# Side-chain changes in a minibinder against an ABC transporter ATP-binding protein

The binder covers a mixed surface of loops, helices and strands on its target, an ABC transporter ATP-binding protein. Nonpolar side chains lie there among charged residues and backbone groups available for hydrogen bonding.

Target sequence: MSYPVKGEHLHKRFKNQIVLDDVSLTLQEGEIYGLIGPSGSGKTTLVRILLGLEKADSGNVELFEQRPTLNAFRSLGYMAQSDALYNELSAYQNLDFFASIQGMGGKEKKQRILEVAKSVDLEKDLKKNVAQFSGGMKRRLSLAAALVHSPRLYLLDEPTVGLDPMIRRNIWTLFHYLKGKGATIIVTTHVMDEVAQCDRVGLLSEGKIIAQGAPRDLMAQYGVPSVEEIFIAIEKEGAKK

Starting minibinder, 65 residues: MLDELRELFRNDPVMQKALERIEREVDEALAQGRMDDREEARENYLRSYFSEETLERFRRRIEAR

Co-folded model of the target and the binder:
């Protein structure tokens, strides 16, 4: 089985603060992996390091088994925590740009733009300038931009933050659809309700993956009814020491 | 390669905005200590936007000039 993402023994410190402390993870092809944890736990730093957008102090990163002269990153959908949209352009023009820089053109590009806009419930807003968008609309457009070139690997940093529950449910349905088409997805979130949607999760706390595995297996292992209570159980064990 | 792409796409205002944004992200990464070498950061940030196949097509167009 191939491993689209692998991080080994990743360490990162900023001045006196340890941000990542010996973090390892491997994504399986065709899975949804949730990186779960509170704000400040190191989620965004880990995603940046896996993409090569931030340099770890030590450790190793591989994407698509590292083939530099091949199209190892044939298609990667990256959604950063802050949006990268062009506010002076319409939503359509934003999607047109992101599709075009991946080499898409013609009727195929136009049809794909309409398709991804529909998938994030923005098809009626394509002609509006993004400057007029709410934060939630910008979030959904950023997701659509990451989808437009049909990548096989998605790294999505807090993709549902600020969205109402119905839209969030629809976006998770979209993620399961993409997985069913063979995509591999890593999603960061601090929303514990989203844990059950993932095939595997990594619980990131104070720069460490403190538990990793399928959500149901982890809950059984720790004897708890929710993944949130795994954090609590681990903290109680540390306090007894 | 970023400088060559600016010249290759000099008459494409949307591509120019994308390349300017990539450089601003590189500047930010360097200023924050997330990266420590500008050319490495430029290469990695280009890869976060463009597939390797697209970058290879760009390299061929640059060399053909």

Every structure and outcome here is a computed prediction, untested at the bench. Each mutant is compared with its parent, the best design up to that point.

## Serine 51 to glycine

What happens when serine 51, in a binder loop, becomes glycine?

Result: The mutant ranks lower. Ser51 only grazes the target's Gln102, and with glycine the binder has no reliable placement. Extra backbone flexibility may be a cost in this parent, but so faint a contact explains little.

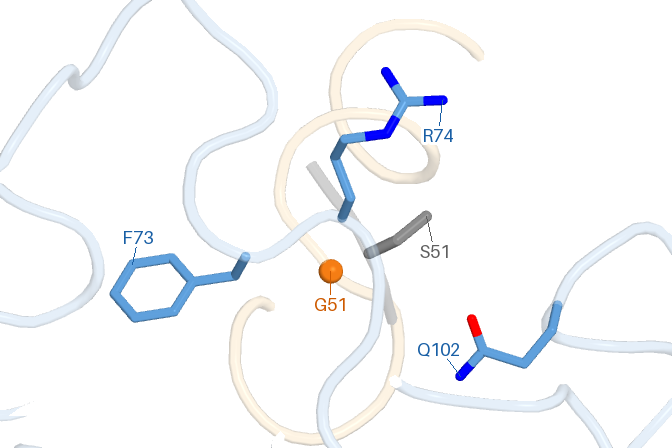
Serine 51 (gray) to glycine (orange), overlaid on the parent's pose, with target Phe73, Arg74 and Gln102 in blue. These views use one predicted model apiece and draw its polar contacts as dashes; a bond that most other predictions lack is treated as absent in the text.

## Arginine 21 to tryptophan

How does the binder fare with arginine 21, in helix 2, changed to tryptophan?

Result: Predicted affinity is lower. Arg21 hydrogen-bonds to the target backbone at Ala84 and Leu85 and rests against Ala84 and Tyr86. The mutant's position is uncertain; a rigid ring probably cannot reproduce arginine's flexible, polar reach.

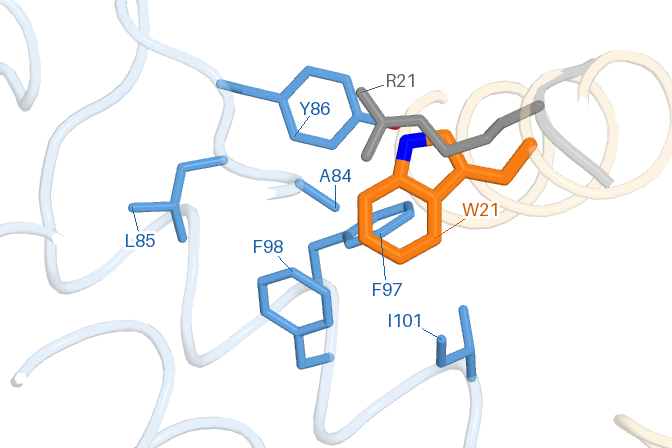
Arginine 21 to tryptophan, with target residues including Ala84, Leu85 and Tyr86.

## Alanine 18 to glutamate

In the same helix, what does changing alanine 18 to glutamate do?

Result: It lowers predicted affinity. Ala18 sits against the target's Phe97, whereas the mutant finds no dependable docking arrangement. A larger, charged side chain is likely a poor neighbour for that aromatic ring.

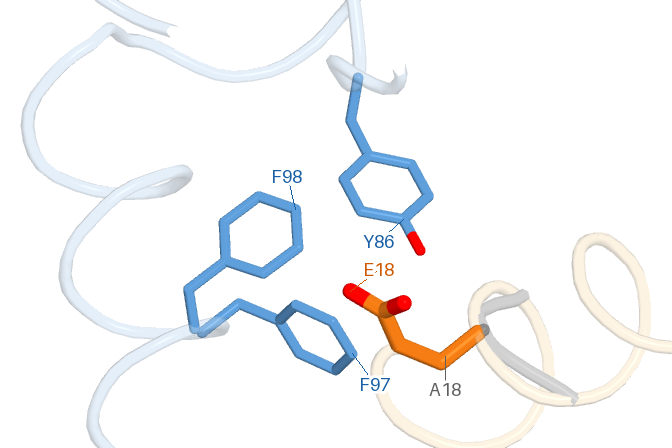
Alanine 18 to glutamate, overlaid on the parent's pose, with target Tyr86, Phe97 and Phe98.

## Methionine 35 to isoleucine

Where does a change of methionine 35 to isoleucine, in a binder loop, leave the design?

Result: It ranks lower, so the starting design remains the parent. Met35 lies along the target's Leu53, Glu54 and Lys55, and the mutant cannot be placed with confidence. Both side chains are nonpolar, which suggests that methionine's unbranched shape matters.

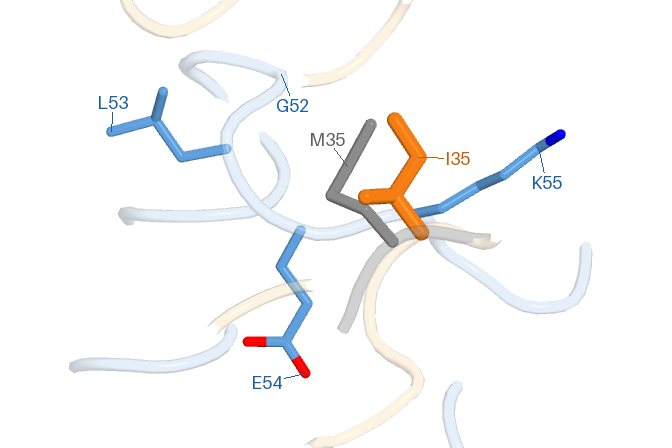
Methionine 35 to isoleucine, overlaid on the parent's pose, with target Gly52 through Lys55.

## Serine 48 to valine

Suppose we change serine 48 to valine in the binder's helix 3. Which way does the ranking move?

Result: The mutant ranks far higher and becomes the parent. Ser48 touches the target's Leu53, while valine reaches both Leu53 and Tyr78. A compact hydrocarbon plausibly suits these largely nonpolar neighbours better than a hydroxyl does. Elsewhere, binder Val14 gains contact with target Leu89, and binder Lys17 takes over from Arg21 against target Tyr86.

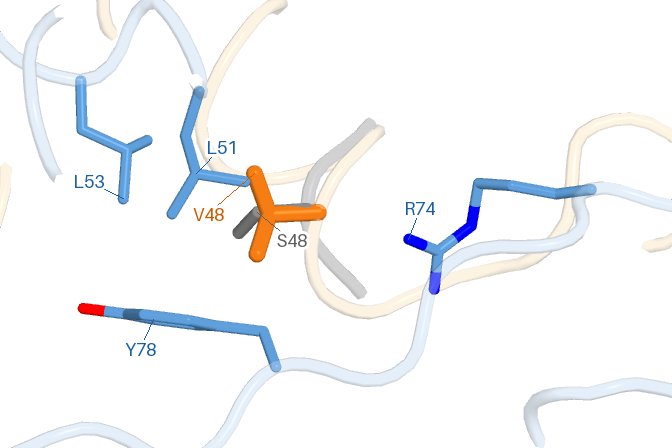
Serine 48 to valine, with target Leu51, Leu53, Arg74 and Tyr78.

## Alanine 29 to glutamate

What follows from changing alanine 29 to glutamate in the binder's helix 2?

Result: Predicted affinity is far lower. Ala29 just brushes the target's Leu53, and the mutant has no well-defined position on the target. There may be little room here for a longer side chain, particularly a charged one.

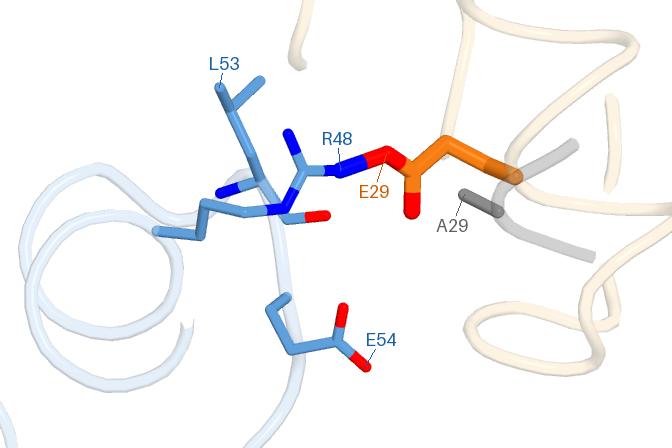
Alanine 29 to glutamate, with target Arg48, Leu53 and Glu54.

## Alanine 29 to tyrosine

And if the binder's alanine 29 becomes tyrosine?

Result: This mutant also ranks far lower, and alanine stays. Its light touch on target Leu53 again gives way to an uncertain placement. Since tyrosine is neutral, size is a likelier shared explanation than charge.

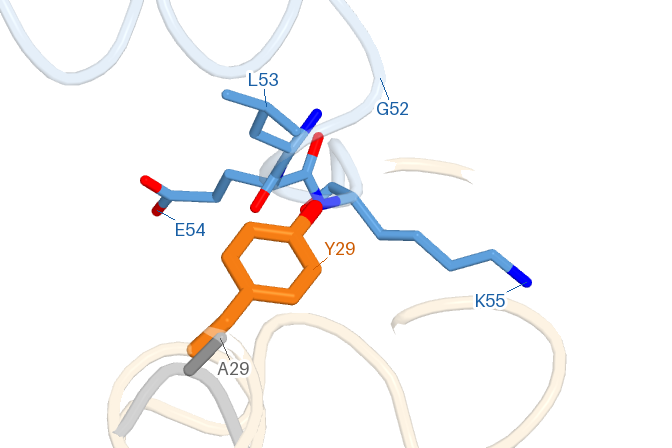
Alanine 29 to tyrosine, overlaid on the parent's pose, with target Gly52 through Lys55.

## Arginine 21 to methionine

What should we expect from arginine 21 to methionine in the binder's helix 2?

Result: The design ranks far lower. In this parent, Arg21 hydrogen-bonds to the backbone of target Asp83 and leans on Ala84. Methionine only skims target Ala84, Tyr86 and Phe98, and contacts shift elsewhere, with binder Val14 losing target Leu89. As with tryptophan, the missing polar tip may be part of the cost.

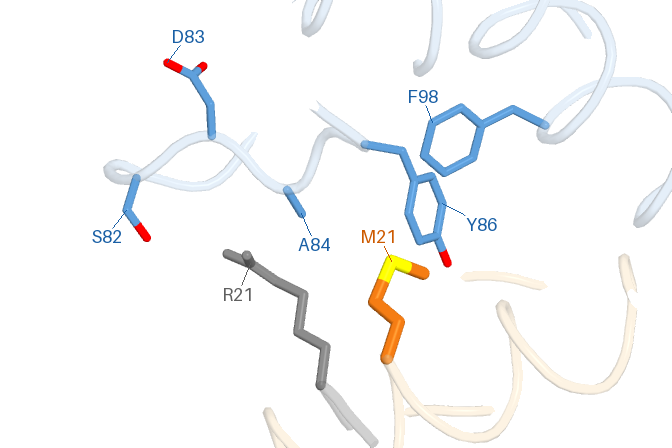
Arginine 21 to methionine, with target residues including Asp83, Ala84, Tyr86 and Phe98.

## Valine 14 to leucine

How does changing valine 14 to leucine, earlier in that helix, affect the binder?

Result: Predicted affinity is higher, and the change is carried forward. Leucine keeps valine's contacts with target Leu89 and Phe97 and adds Tyr86, so its extra length appears to fill this nonpolar patch better. Binder Arg21 loses its hydrogen bond to target Asp83, suggesting that this bond alone does not explain arginine's value.

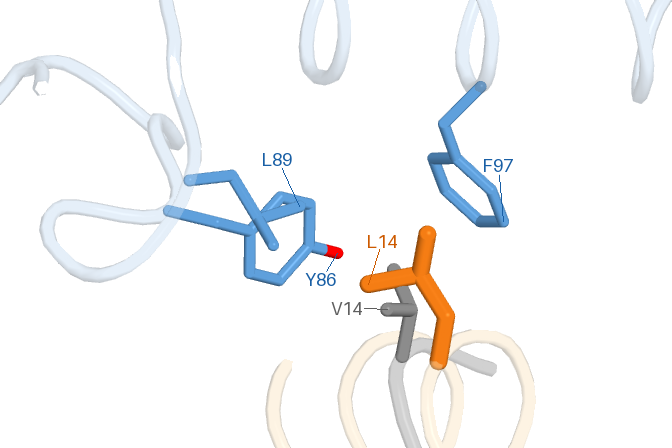
Valine 14 to leucine, with target Tyr86, Leu89 and Phe97.

## Serine 51 to glycine, with Leu14 and Val48

In the present parent, what does the loop change of serine 51 to glycine do?

Result: The mutant ranks higher and is the new parent. The backbone of Ser51 hydrogen-bonds to target Gln102, while glycine makes no lasting target contact. The binder's Phe50 backbone now bonds to Gln102 in place of Tyr49's, and binder Arg57 gains a bond to the backbone of target Ile101. Glycine may let the loop settle differently. The same change ranks lower in the starting design, so its effect depends on the surrounding sequence.

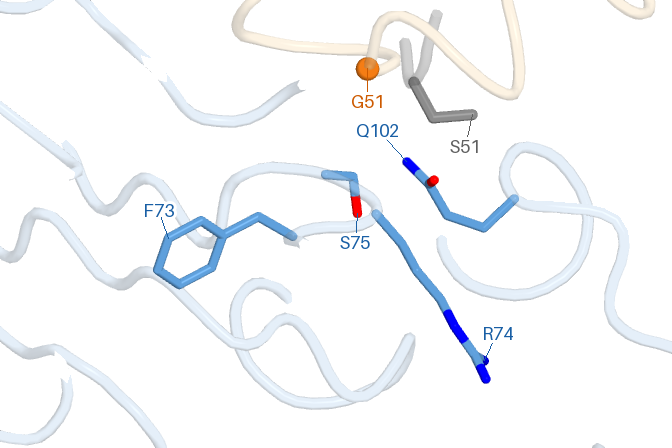
Serine 51 to glycine, with target Phe73, Arg74, Ser75 and Gln102.

## Leucine 14 to proline

What comes of changing leucine 14 to proline in the binder's helix 2?

Result: Predicted affinity is lower. Leucine touches target Tyr86, Leu89 and Phe97, but proline retains only Phe97. Its shorter reach is a likely cause, and its lack of a backbone amide hydrogen may also unsettle the helix.

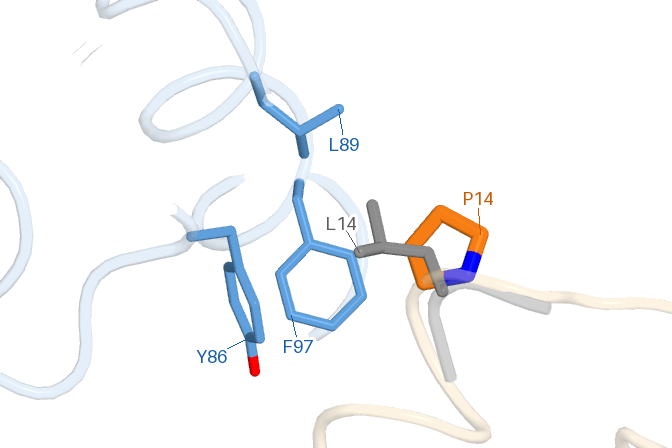
Leucine 14 to proline, with target Tyr86, Leu89 and Phe97.

## Arginine 57 to valine

Turning to the binder's helix 4, how does arginine 57 to valine compare with the parent?

Result: It ranks lower. Arg57 hydrogen-bonds to the backbone of target Ile101, whereas valine, short and without a side-chain donor, holds no consistent contact. Binder Thr54 also stops resting on Ile101. A restored bond from binder Tyr49 to target Gln102 apparently does not compensate.

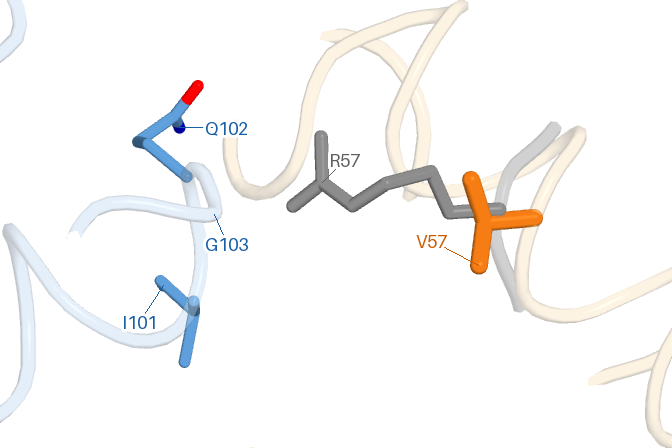
Arginine 57 to valine, with target Ile101, Gln102 and Gly103.

## Asparagine 44 to leucine

What is the effect of asparagine 44 to leucine in the binder's helix 3?

Result: Predicted affinity is much lower. Asn44 fits against target Gly52 and hydrogen-bonds to its backbone; with leucine, no trustworthy arrangement emerges. Leucine is similar in size but its side chain cannot form that bond, which points to the amide as the important feature.

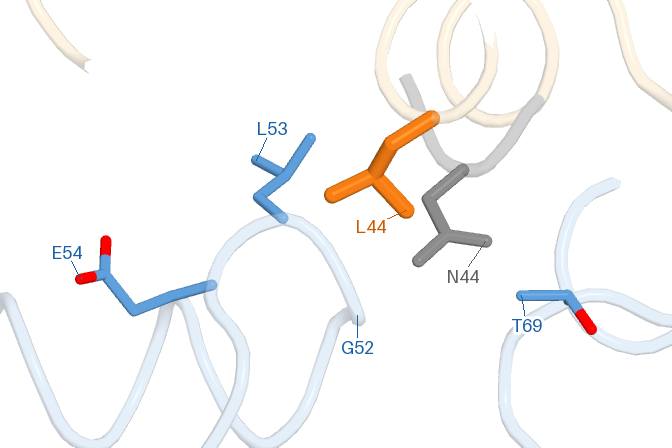
Asparagine 44 to leucine, with target Gly52, Leu53, Glu54 and Thr69.

## Methionine 35 to tyrosine

How does the binder respond when loop residue methionine 35 becomes tyrosine?

Result: The mutant ranks far lower. In this parent Met35 lies against target Leu53 and Glu54, and tyrosine leaves the binder's placement unresolved. Together with isoleucine, this suggests a preference for a slender, flexible chain over a branch or ring.

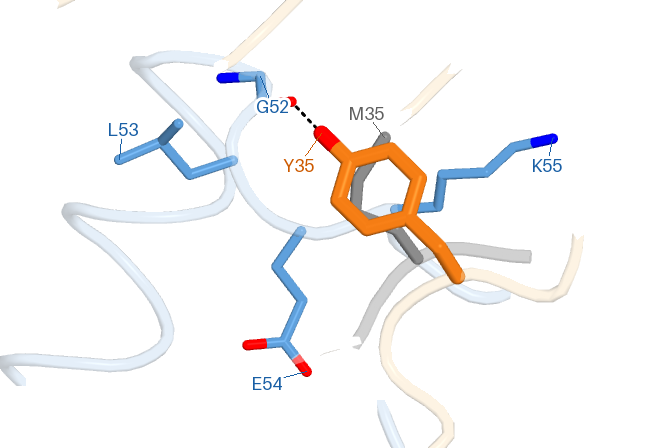
Methionine 35 to tyrosine, with target Gly52 through Lys55.

## Valine 48 to methionine

Where does valine 48 to methionine, in the binder's helix 3, rank?

Result: It ranks far lower, and valine is kept. Methionine preserves valine's contacts with target Leu53 and Tyr78 but loses Leu51. Binder Tyr49 also parts from target Tyr78, while binder Thr54 and Arg57 lose contacts with target Ile101. The longer side chain may push this part of the binder out of position.

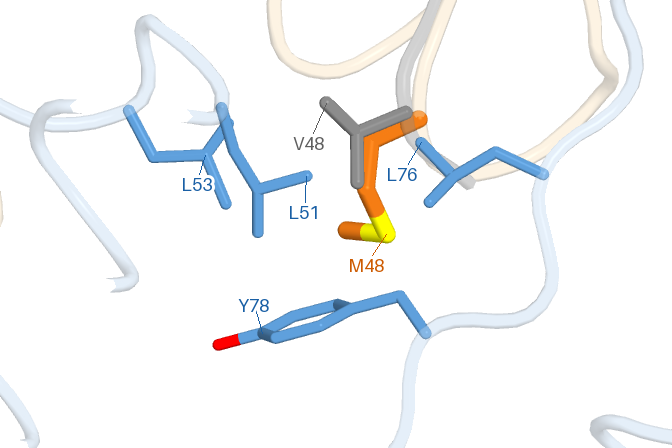
Valine 48 to methionine, with target Leu51, Leu53, Leu76 and Tyr78.

## The best design

The best design combines valine 14 to leucine, serine 48 to valine and serine 51 to glycine. It ranks far higher than the start, and its interface is predicted with confidence.

Final sequence: MLDELRELFRNDPLMQKALERIEREVDEALAQGRMDDREEARENYLRVYFGEETLERFRRRIEAR

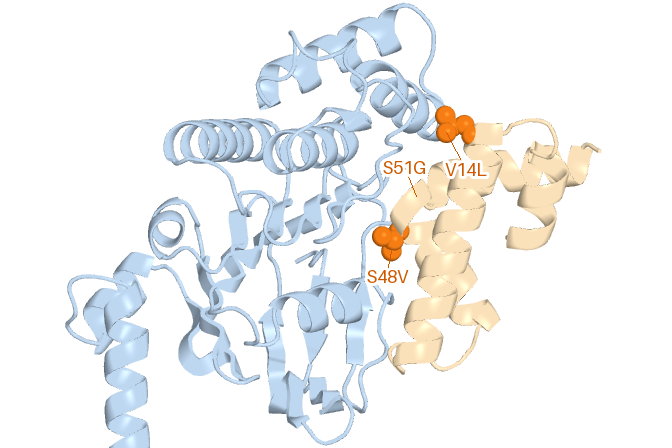
The final complex, with the target pale blue, the binder pale orange and the side chains that differ from the start as orange spheres.

## What does this target want from a binder?

The predictions favor closely fitted nonpolar side chains at two patches. Binder position 48 suits a compact valine against target Leu51, Leu53 and Tyr78. Binder position 14 suits leucine against target Tyr86, Leu89 and Phe97, with a small alanine nearby at binder position 18.

They also favor polar side chains that reach the target's backbone: binder Asn44 at Gly52 and binder Arg57 at Ile101. Elsewhere in the binder, flexible methionine is preferred at 35, and arginine at 21, although its final contact with target Ala84 does not fully explain why. Glycine at 51 is favored in the design that already carries Leu14 and Val48.

The predictions argue against bulk at binder position 29, glutamate at 18, proline at 14, a branch or ring at 35, a long side chain at 48, and nonpolar replacements at 21, 44 and 57.